Minibinder variants against an Acinetobacter SinR family protein

The binder covers a largely hydrophobic face of a SinR family protein from Acinetobacter. The surface runs across several strands, with loops along its edge and a helix to one side. The binder, a 63-residue minibinder, lays its first and third helices against it. All the structures and binding effects described here are computed, and none has been measured.

Target sequence: MSYYTIMFETDDANFGRVEDAIHIVSKGHCQKIAHNFWVVNTIHPDAKKVRDYIKNYLKLDFDDKVFVVAVKEDESPWASWGLDKQVVDWLTSRP

Starting binder sequence: MTAPERLSELARTVMRHGGEMSREDFDRSVRQIRDAAPGDQLIELAIRTVRVLYEAHQEAAAN

Here is the predicted structure of the unmutated complex.
Amino acid sequence: MSYYTIMFETDDANFGRVEDAIHIVSKGHCQKIAHNFWVVNTIHPDAKKVRDYIKNYLKLDFDDKVFVVAVKEDESPWASWGLDKQVVDWLTSRP
Amino acid sequence: MTAPERLSELARTVMRHGGEMSREDFDRSVRQIRDAAPGDQLIELAIRTVRVLYEAHQEAAAN
């Protein structure tokens, strides 16, 4: 089981759906830090799989933004959806 | 404002305009969050997360 922080930006009307997805991906093992910030404990092995689950459950579009970071750094410590290409390129190029 | 409210506002600003947010403004926002919730481990995790994204926006804007 691993811990992830999840930060997102979406239409206010979607926040209930985001909350539902967070509870499902974590099977209720989650904490709301702020309106658009959660911490989850889940069986998913990396941030990419957490992002994929949320993205697929919510069917996120290009206007939505998600950034997932593993609390314990490992091979794949972050994942995102909807961030600007230059930001993603920088995150991808980090040592 | 509460620490979660300040955090939410900072996160929104970083996701939308992080490259345009001065480092002074970012550091001030972080101090305000920490002052509102000293020693809160969940708030510290959130600050770390938003800082990673902020630094990425800043570097992207500089290049």

Each variant is made from the best design so far, called the parent, and is compared with it. Target residues are marked as such, and all others belong to the binder.

When S to A at position 8 and E to A at position 59 are introduced, the predicted complex is much tighter. In helix 1, S8 hydrogen bonds to target N36, and alanine keeps a link through the backbone. Near the end of helix 3, A59 rests against target W90 as the glutamate did. Removing a charge beside that aromatic ring may help, though the two effects are not separated. This variant becomes the parent.

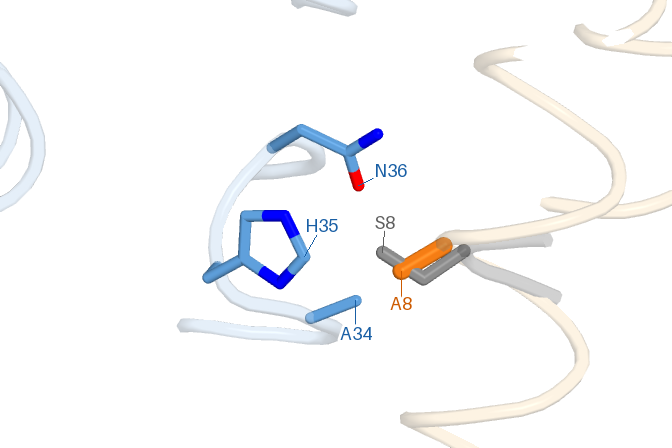
S to A at position 8 is shown near target A34, H35 and N36, with the old side chain gray, the new one orange and target residues blue. Dashes in these pictures mark polar contacts in a single prediction; only those that persist from model to model count as bonds in the text.

If you change L to V at position 53, A to I at position 56 and H to Y at position 57, predicted binding falls sharply. V53 still meets target M7 and F67, and Y57 adds target L83 to its contact with target V87. I56 keeps target L91 but trades target W90 for F67 and W78, while T49 and A60 each lose a partner. The branched side chains may disturb the seating of helix 3. The parent is kept.

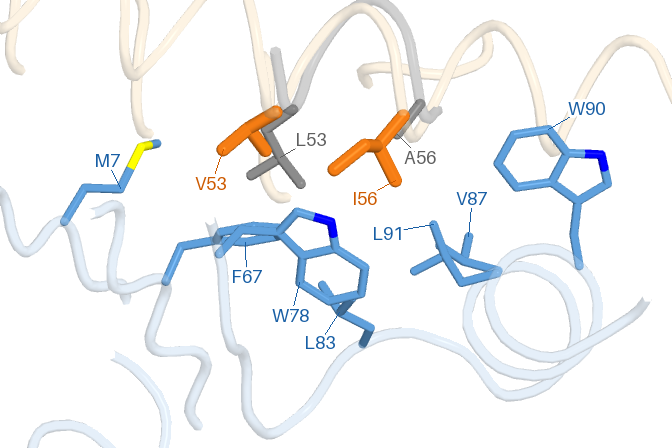
A to I at position 56 and L to V at position 53 are shown with target M7, F67, W78, W90 and L91.

For R to H at position 12 with L to M at position 53, the prediction is essentially unchanged binding. H12 replaces a salt bridge to target E9 with a hydrogen bond. M53 keeps target M7 and F67 and also reaches target L83, so flexible methionine seems a fair substitute for leucine. Neither mutation is carried forward.

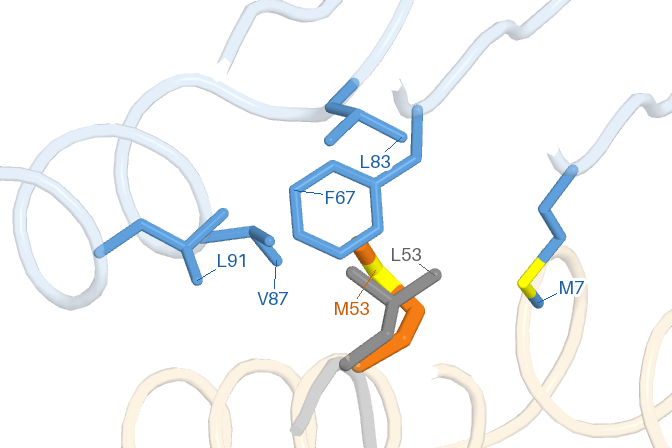
L to M at position 53 is shown with target M7, F67 and L83.

After I to A at position 43, L to G at position 45 and A to K at position 56, the binder is predicted to hold on far more loosely than the parent. It cannot be placed reliably, so its new contacts are unknown. In the parent, I43 only grazes target I33, but L45 covers target T5, V39 and V71. Glycine removes that side chain and tends to destabilize a helix, while lysine would bring a charge up to target W90 and L91. Either could be costly, and the parent stays.

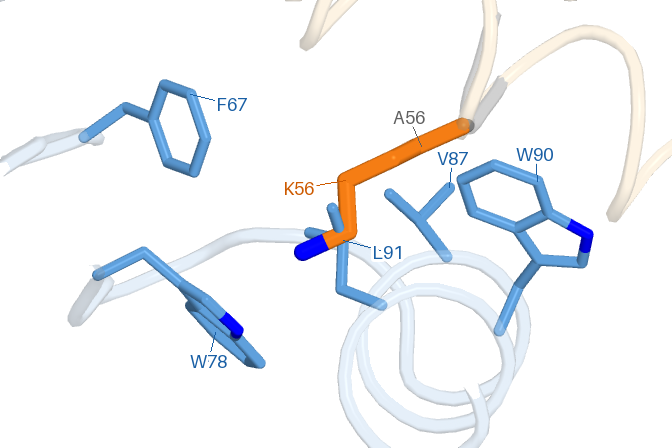
A to K at position 56 is overlaid on the parent's pose, near target F67, W90 and L91.

Changing A to G at position 8, L to I at position 53 and E to W at position 55 makes the modelled hold much looser, again with no dependable pose. In the parent, A8 bonds to target N36 through the backbone, L53 sits on target M7 and F67, and E55 just brushes target W90. A less stable helix 1, branching near the backbone at 53 or bulk at 55 could each contribute. The mutations are dropped.

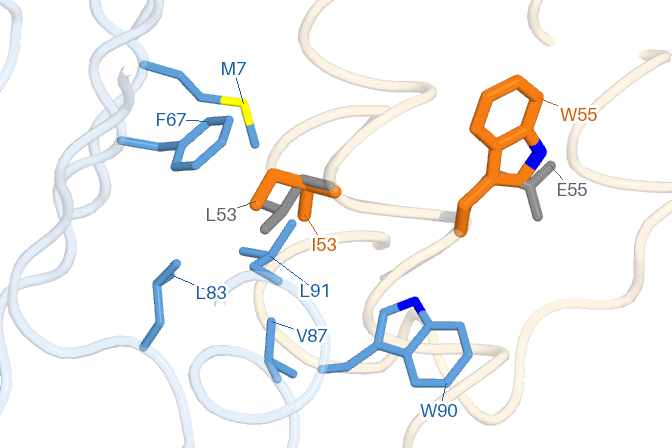
L to I at position 53 and E to W at position 55 are shown with target M7, F67 and W90.

When A to L at position 46, V to Y at position 50 and L to Y at position 53 come in together, the computed complex is far weaker and its arrangement is uncertain. The original residues form a stripe along helix 3 that lies on target I33, F37, M7 and F67. Enlarging all three probably leaves the helix no room to settle against the strands. The parent is retained.

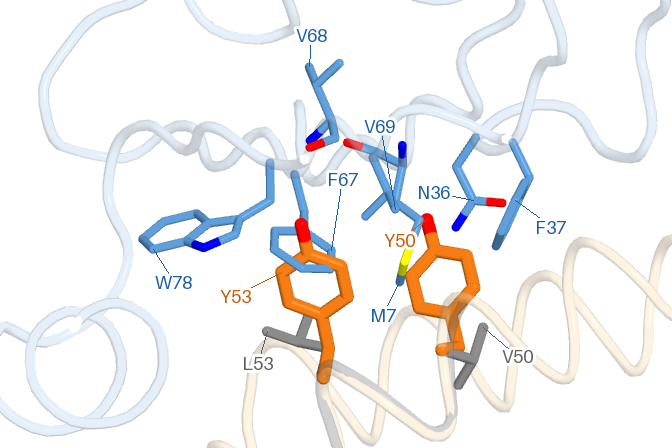
L to Y at position 53 and V to Y at position 50 are overlaid on the parent's pose, near target M7, F37 and F67.

If you change A to G at position 11, predicted binding goes up. A11 presses on target F37 from helix 1, whereas glycine only skims target M7, N36 and F37, and T49 also loses target F37. These contacts do not explain the gain, although removing the methyl group may ease a tight spot. G11 is carried into the new parent.

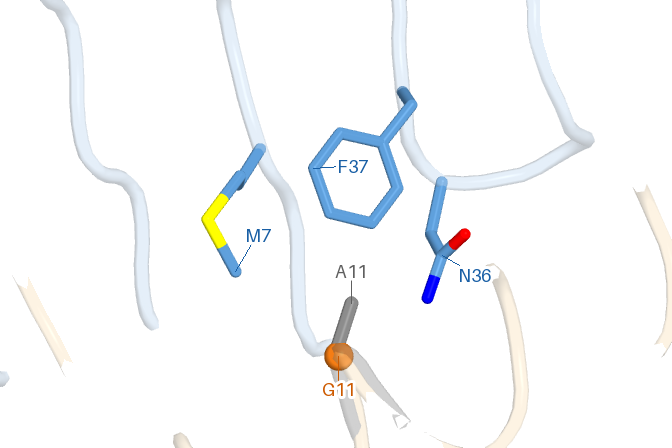
A to G at position 11 is shown with target M7, N36 and F37.

For A to F at position 56, the prediction is weaker binding than the parent's. Alanine fits against target W90 and L91, while phenylalanine gives up both and meets target F67. In helix 1, L7 also loses target I33. Since this mutation comes alone, it suggests that the space beside the target helix is too small for a ring. A56 stays.

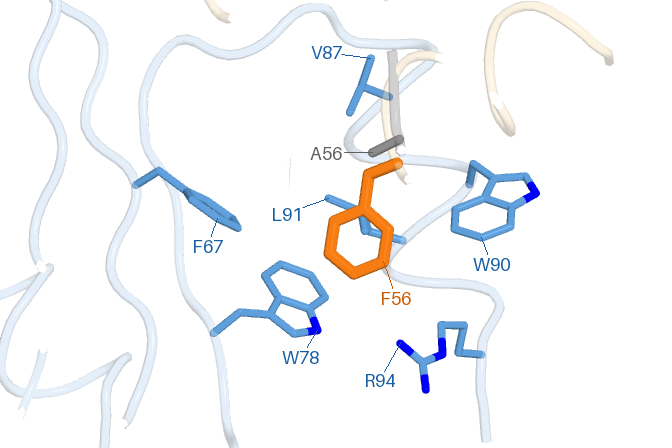
A to F at position 56 is shown with target F67, W90 and L91.

After V to I at position 50, the binder is expected to grip more loosely than the parent. Both side chains touch target M7 and F37, but neighboring T49 loses its packing against target T5 and picks up target F37. Even one extra carbon seems enough to disturb the middle of helix 3, and valine is kept.

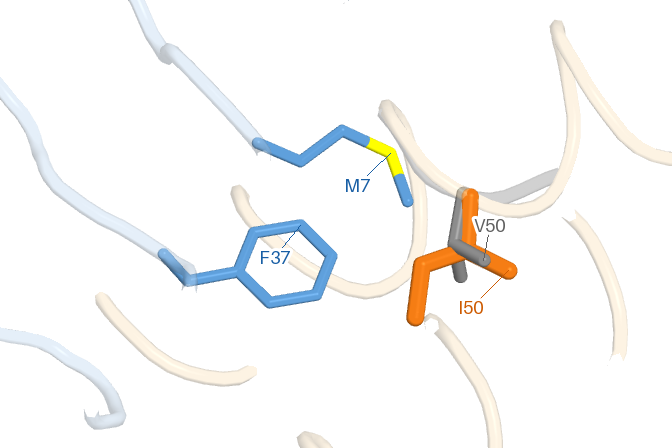
V to I at position 50 is shown with target M7 and F37.

Changing R to K at position 16, A to Y at position 56 and A to W at position 60 loosens the predicted hold. K16 preserves the salt bridge to target E9. The alanines lie against target W90 and L91 and target Q86 and V87, respectively, but neither aromatic replacement finds a lasting contact. H57 and A59 lose their partners too, suggesting that the end of helix 3 is pushed off the target. The parent stands.

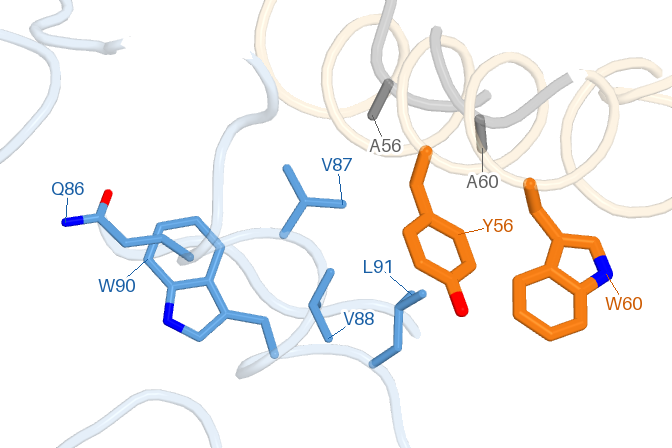
A to Y at position 56 and A to W at position 60 are shown with target Q86, V87, W90 and L91.

When A to M at position 59 is introduced, the modelled complex is about as tight as before. Methionine leans on target W90 just as alanine does. There appears to be room for a longer nonpolar side chain but little to gain from it, and A59 remains.

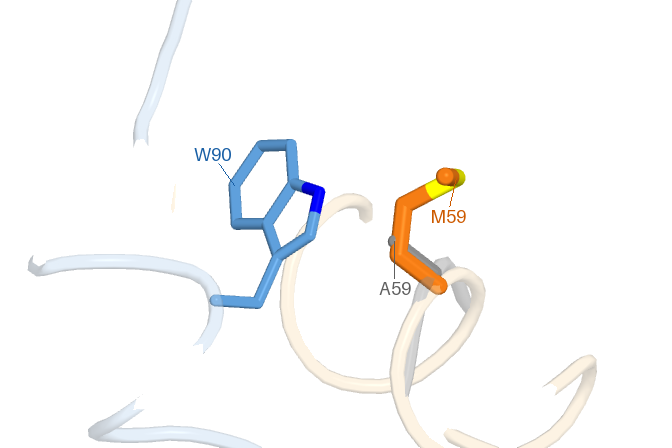
A to M at position 59 is shown with target W90.

If you change L to I at position 7, R to F at position 48 and A to L at position 56, computed binding goes down. I7 keeps target F37 but loses target I33. F48 touches target V69 but cannot supply arginine's hydrogen bond to the backbone of target V71. L56 exchanges target W90 for F67, as isoleucine and phenylalanine do. Each mutation gives something up, so the blame cannot be assigned, and none is kept.

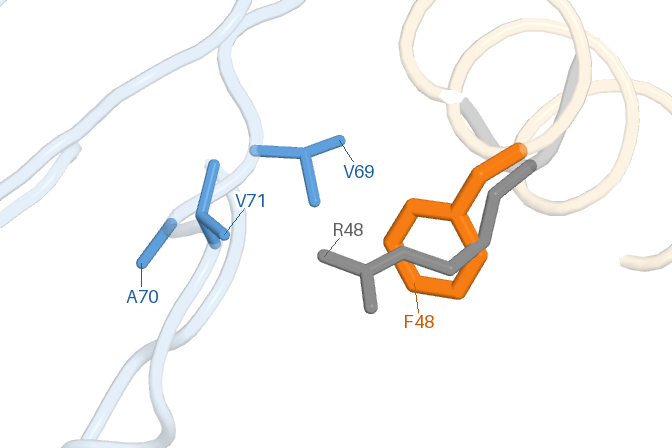
R to F at position 48 is shown with target V69, A70 and V71.

For M to F at position 15, M to Y at position 21 and V to L at position 52, the prediction is improved binding. F15 retains methionine's contacts with target M7, F8, E9, K65 and V66 and extends to target F67 and L83. L52 keeps target F67 and adds target L91 and R94. Position 21, in a loop, has no consistent target contact in either form. Fuller packing at 15 and 52 is the likely reason, though neither is tested alone. All three mutations enter the new parent.

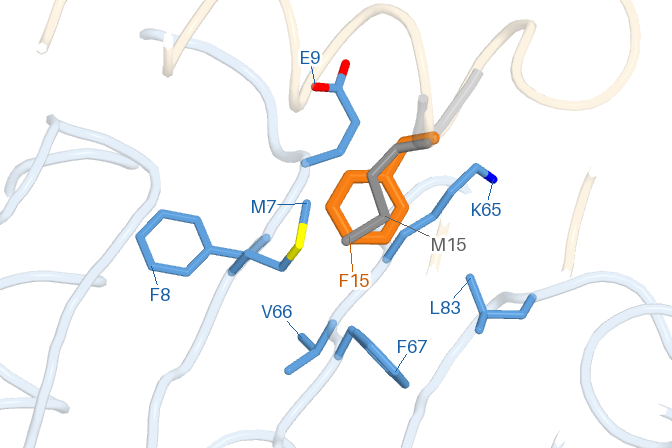
M to F at position 15 is shown with target M7, F8, E9, K65, V66, F67 and L83.

After A to S at position 8, Y to M at position 21 and H to S at position 57, the binder is predicted to hold about as tightly as the parent. S8 keeps the backbone link and adds hydrogen bonds to target H35 and N36, position 21 still has no regular partner, and S57 retains only a trace of histidine's contact with target V87. Serine's return without a net cost hints that position 59 matters more in the first variant, although effects could cancel here. The parent is unchanged.

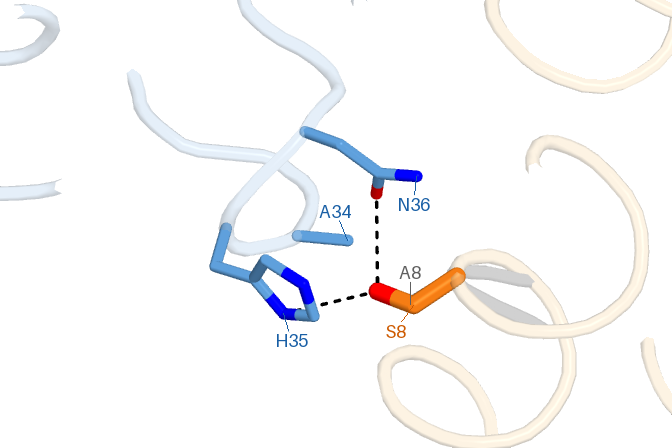
A to S at position 8 is shown with target A34, H35 and N36.

Changing P to Q at position 4 and H to S at position 57 leaves the expected hold about the same. Proline's contact with target A34 and histidine's with target V87 both fade to a light touch, and T49 loses its hydrogen bond to target T5. These interactions seem to count for little, and the mutations are not adopted.

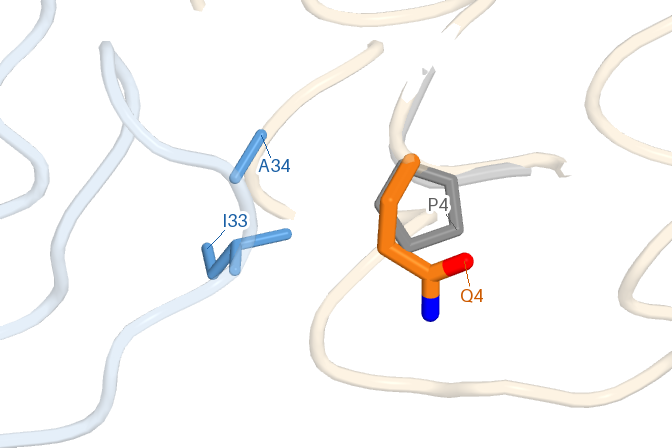
P to Q at position 4 is shown with target I33 and A34.

When F to L at position 15, R to Q at position 48 and A to R at position 59 are introduced, the predicted complex is much weaker. L15 keeps target M7, F8 and K65 but no longer reaches target E9, V66, F67 or L83. Q48 loses the bond to the backbone of target V71, and R59 puts a charge back against target W90. All three could contribute, and the parent is kept.

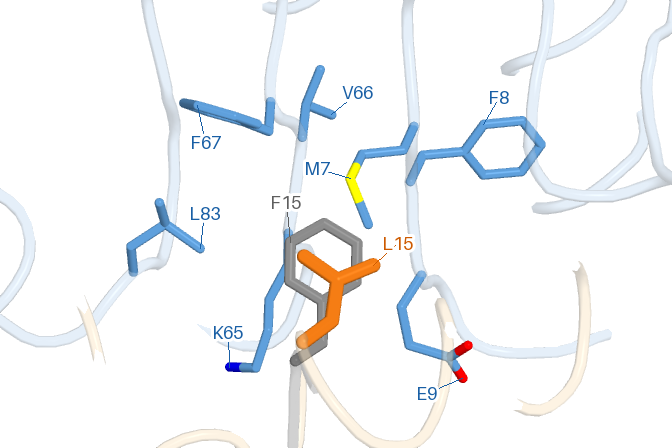
F to L at position 15 is shown with target M7, F8, E9, K65, V66, F67 and L83.

The best design overall differs from the start by A8, G11, F15, Y21, L52 and A59. It is predicted to bind far better than the start, and its interface is modelled with confidence.

Final binder sequence: MTAPERLAELGRTVFRHGGEYSREDFDRSVRQIRDAAPGDQLIELAIRTVRLLYEAHQAAAAN

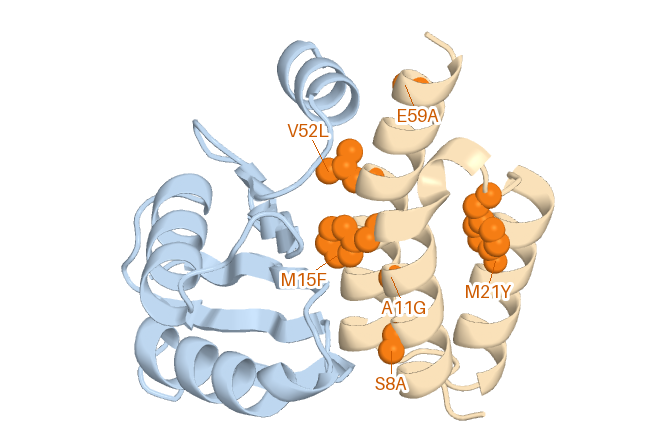
The whole final complex is shown with the target pale blue, the binder pale orange and the side chains that differ from the start as orange spheres.

The predictions favor a binder that covers the hydrophobic strands around target M7, F37 and F67 with side chains of closely matched size. Helix 3 supplies most of this surface through L42, L45, A46, T49, V50, L52 and L53, and helix 1 adds L7 and F15. Extra reach appears useful at 15, as an aromatic ring, and at 52, as leucine. Single mutations support smaller residues elsewhere: glycine at 11, valine over isoleucine at 50, and alanine at 56. At the edges, the best design keeps a positive charge at 16 for target E9, arginine at 48 for the target backbone, an uncharged residue at 59 beside target W90, and alanine at 60. Positions 4, 21 and 57 appear more forgiving.

The clearest thing to avoid is a larger residue at 56, since every variant carrying one has weaker predicted binding. On the less certain evidence of combined mutations, the predictions also disfavor added bulk along the stripe of 46, 50 and 53, valine or isoleucine at 53, glycine at 45, and the loss of R48.